Engineer: The target is 2-amino-4-hydroxy-6-hydroxymethyldihydropteridine pyrophosphokinase from Saccharospirillaceae: MSHAWIALGSNLGDSGALLDEALEQIAQLPDSQLLASSARYRTAPIGGPEQPDYLNAACLIDTHLEPTELLQALQQIEQSAGRERHERWGPRTLDLDIIAIDNLLSTDPILTLPHPRAHQRAFVLYPLADLSPRPLIAGHNVQHWLDLVADQAIKRLPD

The starting minibinder is: QTEEELNYPYEFIAFLEFDLTVEKDGKEEDMSVSVTIYKDKKTGNLILIGVVENDKGEPLVGAEEFPEEEKEKKIPEFIEEAIERAIEYVLNQ

The two are predicted to dock like this:
């Protein structure tokens, strides 16, 4: 079994319900178990067309799925939520990203691990900090990276 | 330093980011190219990973591992090639 950390995001439709439904589907993945999920966080979109705020969360699973099998399963969950890809930086129904799987360094073109920009993004790092255990990203713990993004606006929502 | 950080197989060396704008069909297209550099603690080799980000995705534009002794030649070559591939990706979308 491997630990996989997954980031969730949505700013189109009923984003709260979409994140809840995604977490339920992740919990039902074959050969997998949902171990933890984060609080929800709100961020303003930066750049691009005018659009609603994002809701972001993260979760931790145990899984026997191979990394590409997990990616494909998450892509199916995105598709069931009606994912749209029409505008640059436009609103998104549901995004699911694999941030890390154990300490794996992957250069697979379809799945680069750890996620190459997670360490720059408060909306990834703050939800990850709610989880236990937490991933190492580029050899450093989540708090190391959080200290470097303190100027990014983000709001933790009540449970 | 936690025990987990000490046991991590790779040392983070650098994250380089290049913001670029190219012109395609009279329109400006923005992209960001990143190069992440790790050192494999067991072999001492450098591992470089290049990714381009634009509004359509974050594809890999390079991955290479080489001995640290080659860094003065290989790192500049890798960066140049990653940027060229990123530009080709955007222009060919």
């Amino acid at each position: 079994m491997s630990h996989a950390w997954i980031a969730l995001g949505s700013n189109l439709g009923d984003s709260g319900a979409l994140l809840d439904e995604a977490l339920e589907q992740i919990a039902q993945l074959p050969d997998s178990q949902l171990l933890a999920s984060s609080a929800r966080y709100r961020t303003a979109p930066i750049g691009g067309p005018e659009q609603p705020d994002y809701l972001n969360a993260a979760c931790l699973i145990d899984t026997h799925l191979e990394p590409t099998e997990l990616l494909q399963a998450l892509q199916q969950i995105e598709q069931s939520a009606g994912r749209e890809r029409h505008e640059r930086w436009g609103p998104r129904t549901l995004d699911l990203d694999i941030i890390a799987i154990d300490n794996l360094l992957s250069t697979d073109p379809i799945l680069t691990l750890p996620h190459p920009r997670a360490h720059q993004r408060a909306f990834v790092l703050y939800p990850l900090a709610d989880l236990s255990p937490r991933p190492l990203i580029a050899g450093h713990n989540v708090q190391h990276w959080l200290d470097l993004v303190a100027d990014q606006a983000i709001k933790r929502l009540p449970d | 330093q936690t025990e987990e950080e000490l046991n991590y197989p790779y040392e983070f060396i650098a994250f380089l980011e290049f913001d670029l704008t190219v012109e395609k069909d009279g329109k400006e297209e923005d992209m960001s190219v990143s190069v992440t550099i790790y050192k494999d603690k067991k072999t001492g080799n450098l591992i470089l990973i290049g990714v381009v980000e634009n509004d359509k995705g974050e594809p890999l534009v390079g991955a290479e591992e080489f001995p640290e002794e080659e860094k003065e030649k290989k790192i500049p070559e890798f960066i140049e090639e990653a940027i060229e591939r990123a530009i080709e990706y955007v222009l060919n979308q």

Where do they meet?

Analyst: The binder's sheet lies against target loops carrying Leu105, Thr107, Pro116, Arg117 and Ala138, and against helical residues His119, Gln120 and Trp145. All structures and binding changes here are predictions, not measurements.

Engineer: Evaluate the effect on affinity of mutating the binder's glutamate 5 to tryptophan, tyrosine 8 to phenylalanine and tyrosine 10 to leucine.

Analyst: Predicted affinity falls sharply, and no reliable complex emerges. Originally, Glu5 hydrogen-bonds to target Asn141, Tyr8 nestles among target Asn103, Leu136, Ala138 and Gly139, and Tyr10 covers target Leu105. All these polar groups go at once, so no single mutation can be blamed. We keep the start.

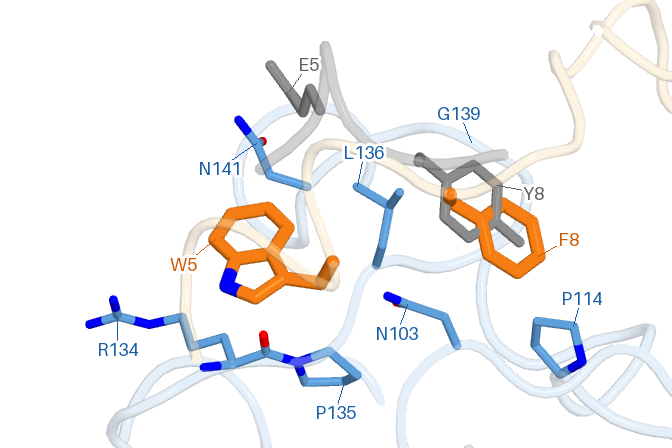
Tyrosine 8 to phenylalanine and glutamate 5 to tryptophan near target Asn103, Leu136 and Asn141, with old side chains gray, new ones orange and target residues blue. Here and below, any dashes link polar atoms that lie close in one sampled model; the discussion ignores those that don't recur across predictions.

Engineer: Does tyrosine 10 to glutamine, in the first strand, favour binding or disfavour it?

Analyst: It strongly disfavours predicted binding, leaving the binder's placement uncertain. Glutamine probably cannot replace the broad ring over target Leu105. The start remains the working design.

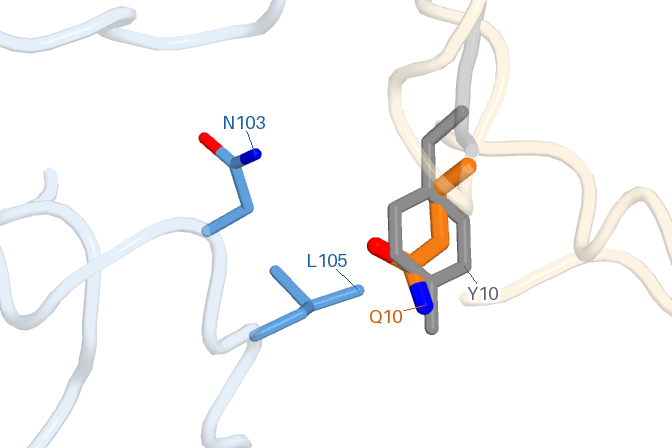
Tyrosine 10 to glutamine beside target Asn103 and Leu105.

Engineer: With glutamate 64 to leucine, in the fourth strand, is binding tightened or loosened?

Analyst: Tightened, by the look of the prediction. Neither side chain touches the target steadily, and binder Ser32 loses its backbone hydrogen bond to target Arg117, so the contacts don't explain the gain. Leu64 joins the working design.

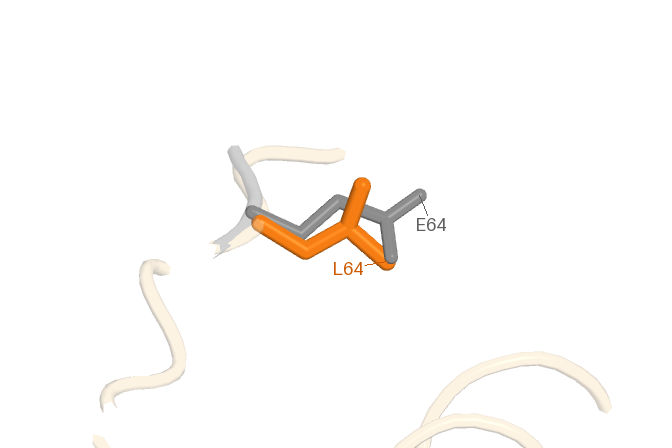
Glutamate 64 to leucine, with no target residue close enough to draw.

Engineer: What does leucine 60 to glutamine, on that same strand, do to affinity?

Analyst: Predicted affinity increases. Leucine simply rests against target Pro109. Glutamine keeps that contact and hydrogen-bonds to target Thr112 and the backbone of Thr107 and Asp108. An amide can both donate and accept hydrogen bonds, which likely suits this loop's polar groups. Binder Glu5 also gains contact with target His140. Gln60 is carried forward.

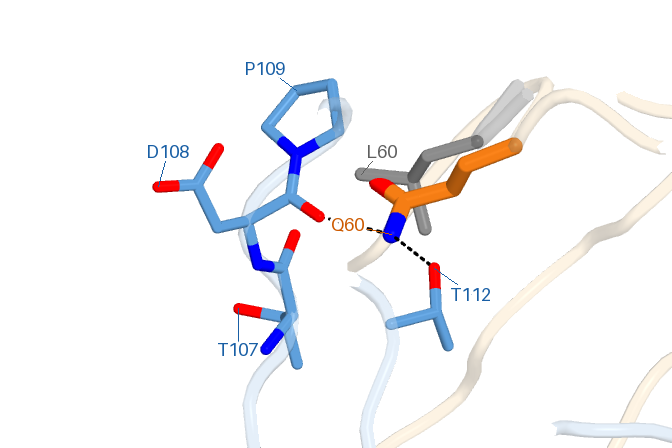
Leucine 60 to glutamine with target Thr107, Asp108, Pro109 and Thr112.

Engineer: Do phenylalanine 15 to valine, glutamate 58 to aspartate and alanine 63 to methionine favour binding?

Analyst: They heavily disfavour it in the model, which finds no convincing arrangement. Valine removes the ring lying against target His119 and Gln120. Aspartate shortens the reach toward target His115 and Arg121, and methionine adds bulk where alanine meets target Thr107. Any could contribute, and none is kept.

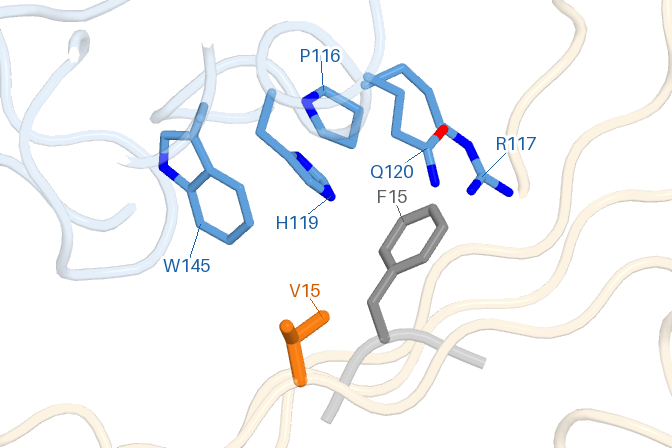
Phenylalanine 15 to valine near target His119, Gln120 and Trp145.

Engineer: With glutamate 5 to lysine, valine 51 to isoleucine and glutamate 58 to glutamine, is binding tighter or looser?

Analyst: Much looser, as predicted, with no dependable docking. Lysine reverses the charge beside target His140 and Asn141, isoleucine enlarges the side chain against target Pro116, and glutamine cannot form the salt bridge to target Arg121. Their effects can't be separated, and the working design stands.

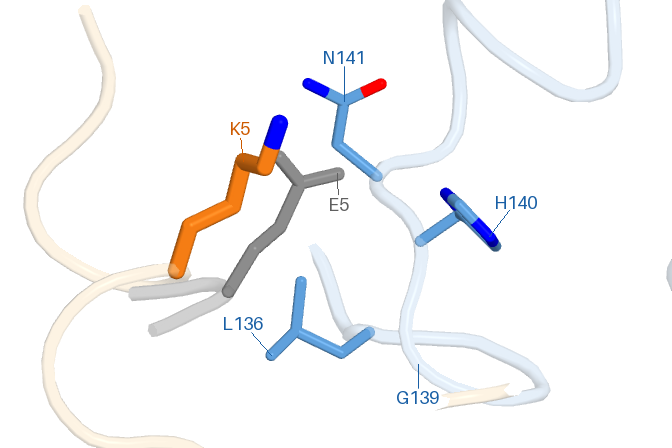
Glutamate 5 to lysine near target His140 and Asn141.

Engineer: Evaluate the effect of glutamate 58 to leucine alone.

Analyst: There is no discernible effect on predicted affinity. Glutamate's hydrogen bond to target His115 and salt bridge to Arg121 give way to leucine's packing against His115, Pro116 and Arg117. Binder Phe12 picks up target His140, while binder Glu53 loses packing with target Arg117. It looks like an even trade, suggesting this charge is dispensable. Glu58 stays for now.

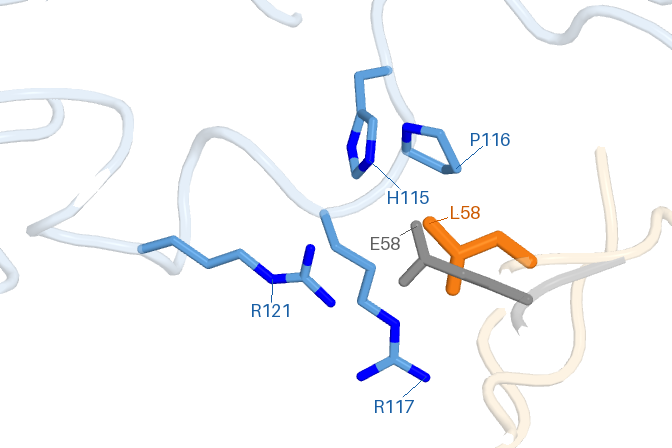
Glutamate 58 to leucine among target His115, Pro116, Arg117 and Arg121.

Engineer: Does glutamate 5 to asparagine, in the first helix, help binding or hinder it?

Analyst: It is predicted to hinder it badly, and the complex becomes uncertain. Glutamate touches target His140 and hydrogen-bonds to the Asn141 backbone. Asparagine is shorter and neutral, so reach or charge may matter. We retain Glu5.

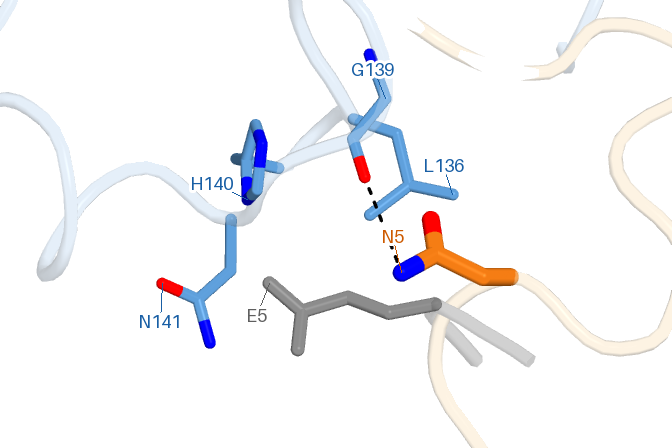
Glutamate 5 to asparagine near target Gly139, His140 and Asn141.

Engineer: With serine 32 to glutamate, in the second strand, is binding tightened or loosened?

Analyst: Greatly loosened, the prediction says. In the working design, serine hydrogen-bonds to target Arg117, including through the backbone. Glutamate substitutes packing and a salt bridge, and binder Val61 gains contact with target Pro109. However, binder Glu53 and Glu58 both lose their salt bridges to target Arg121, and Glu58 loses target His115. Another, longer acid may disrupt an already acidic neighbourhood. Ser32 stays.

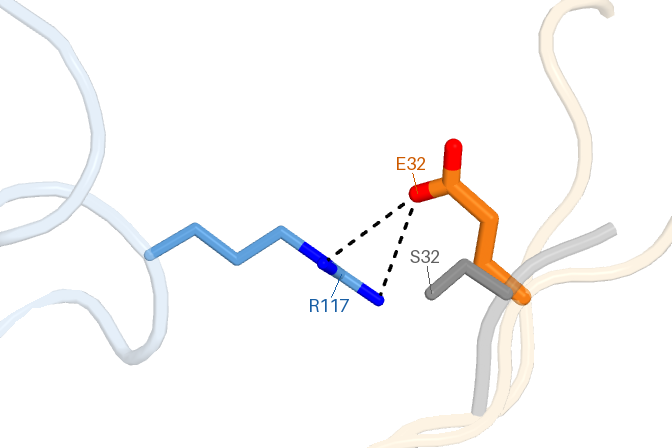
Serine 32 to glutamate beside target Arg117.

Engineer: How does affinity respond to leucine 6 to arginine, glutamate 58 to leucine and proline 59 to lysine?

Analyst: Computed affinity increases. Leu58 trades its predecessor's polar contacts for packing against target Pro116. Binder Ser34 gains a hydrogen bond to target Arg117, while binder Glu53 stops packing against it. Positions 6 and 59, in the first helix and fourth strand, have no lasting target contact before or after. Since Leu58 alone makes little difference, the other mutations presumably contribute, though the contacts don't show how. All three enter the working design.

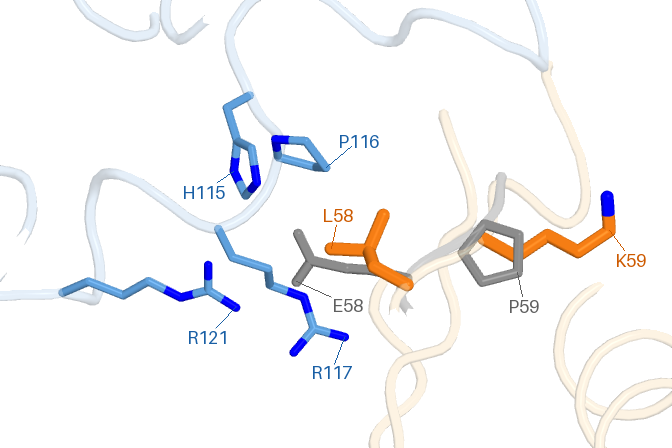
Glutamate 58 to leucine and proline 59 to lysine near target His115, Pro116, Arg117 and Arg121.

Engineer: Does tyrosine 38 to tryptophan, in the second strand, favour binding or disfavour it?

Analyst: Neither, it seems from the model. Both rings cover target Leu105 and Ala138, and tryptophan also reaches Pro114. The patch apparently accommodates a larger aromatic without rewarding it. We keep Tyr38.

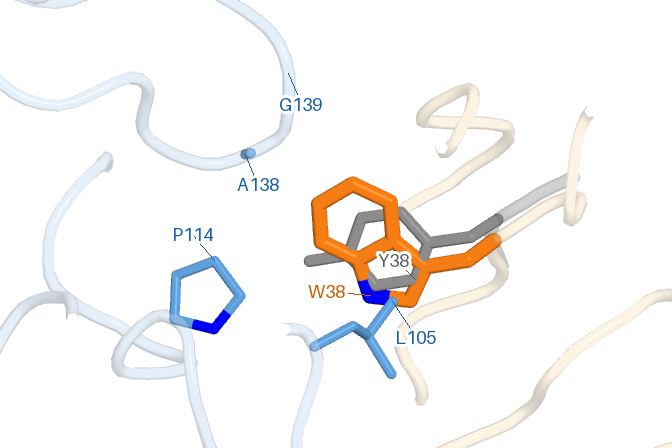
Tyrosine 38 to tryptophan with target Leu105, Pro114 and Ala138.

Engineer: Do phenylalanine 15 to histidine, tyrosine 38 to lysine and leucine 58 to glutamine tighten binding or loosen it?

Analyst: They loosen predicted binding drastically, leaving no trustworthy placement. Phe15 lies against target Arg117, His119 and Gln120, Tyr38 against Leu105 and Ala138, and Leu58 against Pro116. Each replacement is more polar, so lost hydrophobic packing is plausible, but no culprit is isolated. All are dropped.

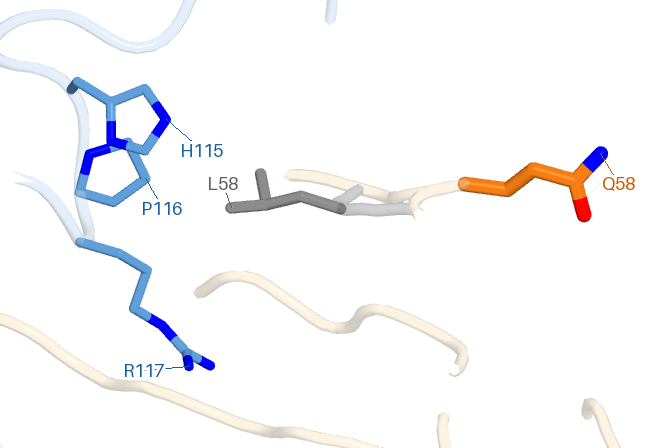
Leucine 58 to glutamine, laid onto the earlier design's pose, near target His115, Pro116 and Arg117.

Engineer: Evaluate valine 33 to glutamine, in the second strand.

Analyst: Predicted affinity is essentially unchanged. Either residue only grazes target Arg117, so the amide apparently finds little to engage. Val33 remains.

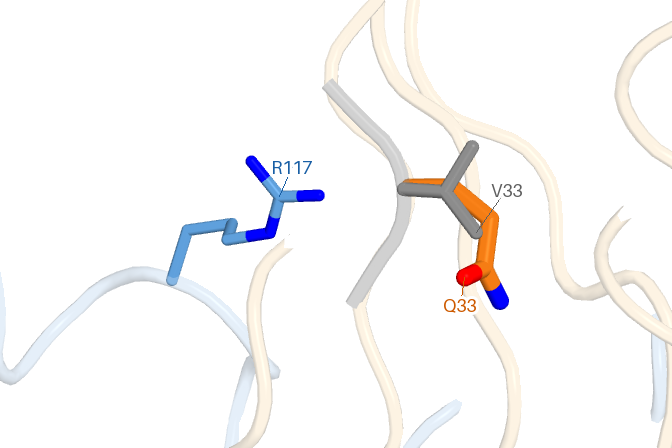
Valine 33 to glutamine near target Arg117.

Engineer: Is phenylalanine 12 to tyrosine, in the first strand, favourable or unfavourable?

Analyst: Neither, by the prediction. Both rings sit against target Ala138 and Trp145, and the added hydroxyl gains no hydrogen bond to the target. We stay with Phe12.

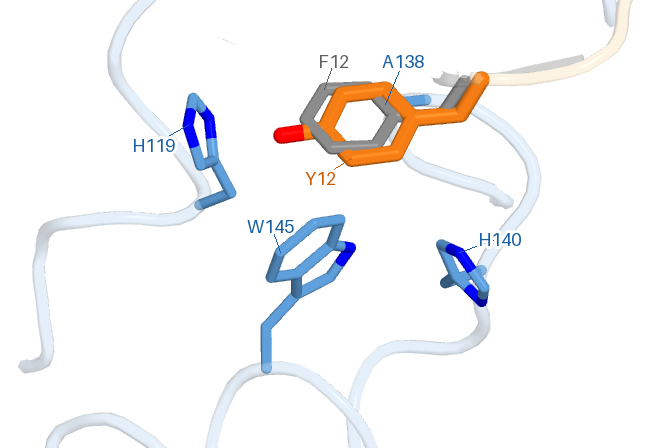
Phenylalanine 12 to tyrosine near target Ala138 and Trp145.

Engineer: With proline 9 to alanine, in the loop before that strand, is binding tightened or loosened?

Analyst: Seemingly neither, as modelled. Proline just brushes target Asn103, and alanine loses that marginal contact at no evident cost. The working design keeps Pro9.

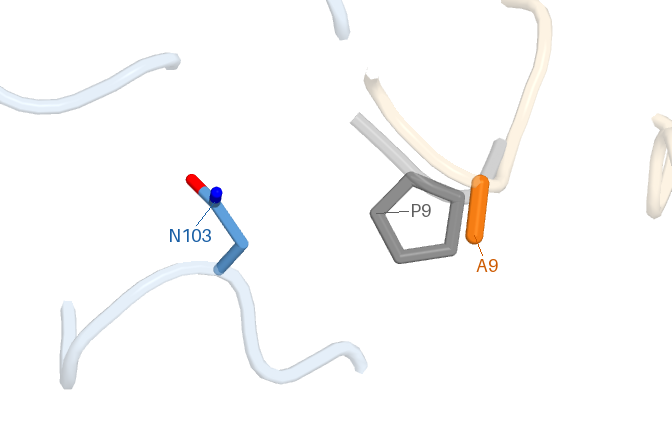
Proline 9 to alanine near target Asn103.

Engineer: Which design is best overall?

Analyst: The one carrying Arg6, Leu58, Lys59, Gln60 and Leu64. It is predicted to bind far better than the start, with a confidently modelled interface: QTEEERNYPYEFIAFLEFDLTVEKDGKEEDMSVSVTIYKDKKTGNLILIGVVENDKGLKQVGALEFPEEEKEKKIPEFIEEAIERAIEYVLNQ

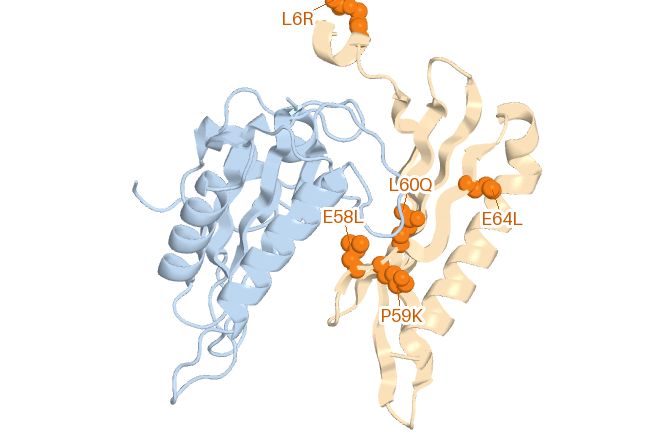
The final complex, with the target pale blue, the binder pale orange and side chains that differ from the start as orange spheres.

Engineer: What does this target want from a binder?

Analyst: The predictions favour aromatic rings at binder positions 8, 10, 12, 15 and 38, covering target Leu105, Ala138, Trp145 and their neighbours, although only position 10 is shown to suffer from losing its ring alone. Binder Ile49 and Ala63 supply nonpolar packing against target Thr107, as Val51 and Leu58 do against Pro116.

Polar groups are favoured in specific places: binder Gln60 along the target's Thr107 to Thr112 loop, Ser32 and Ser34 at target Arg117, and Glu17 and Glu53 pairing with that arginine, with Glu53 also reaching target Arg121. Binder Glu5 is worth keeping, though it makes no steady contact in the final model.

The predictions argue against glutamine at binder position 10, asparagine at 5, glutamate at 32, and making several packing residues polar together.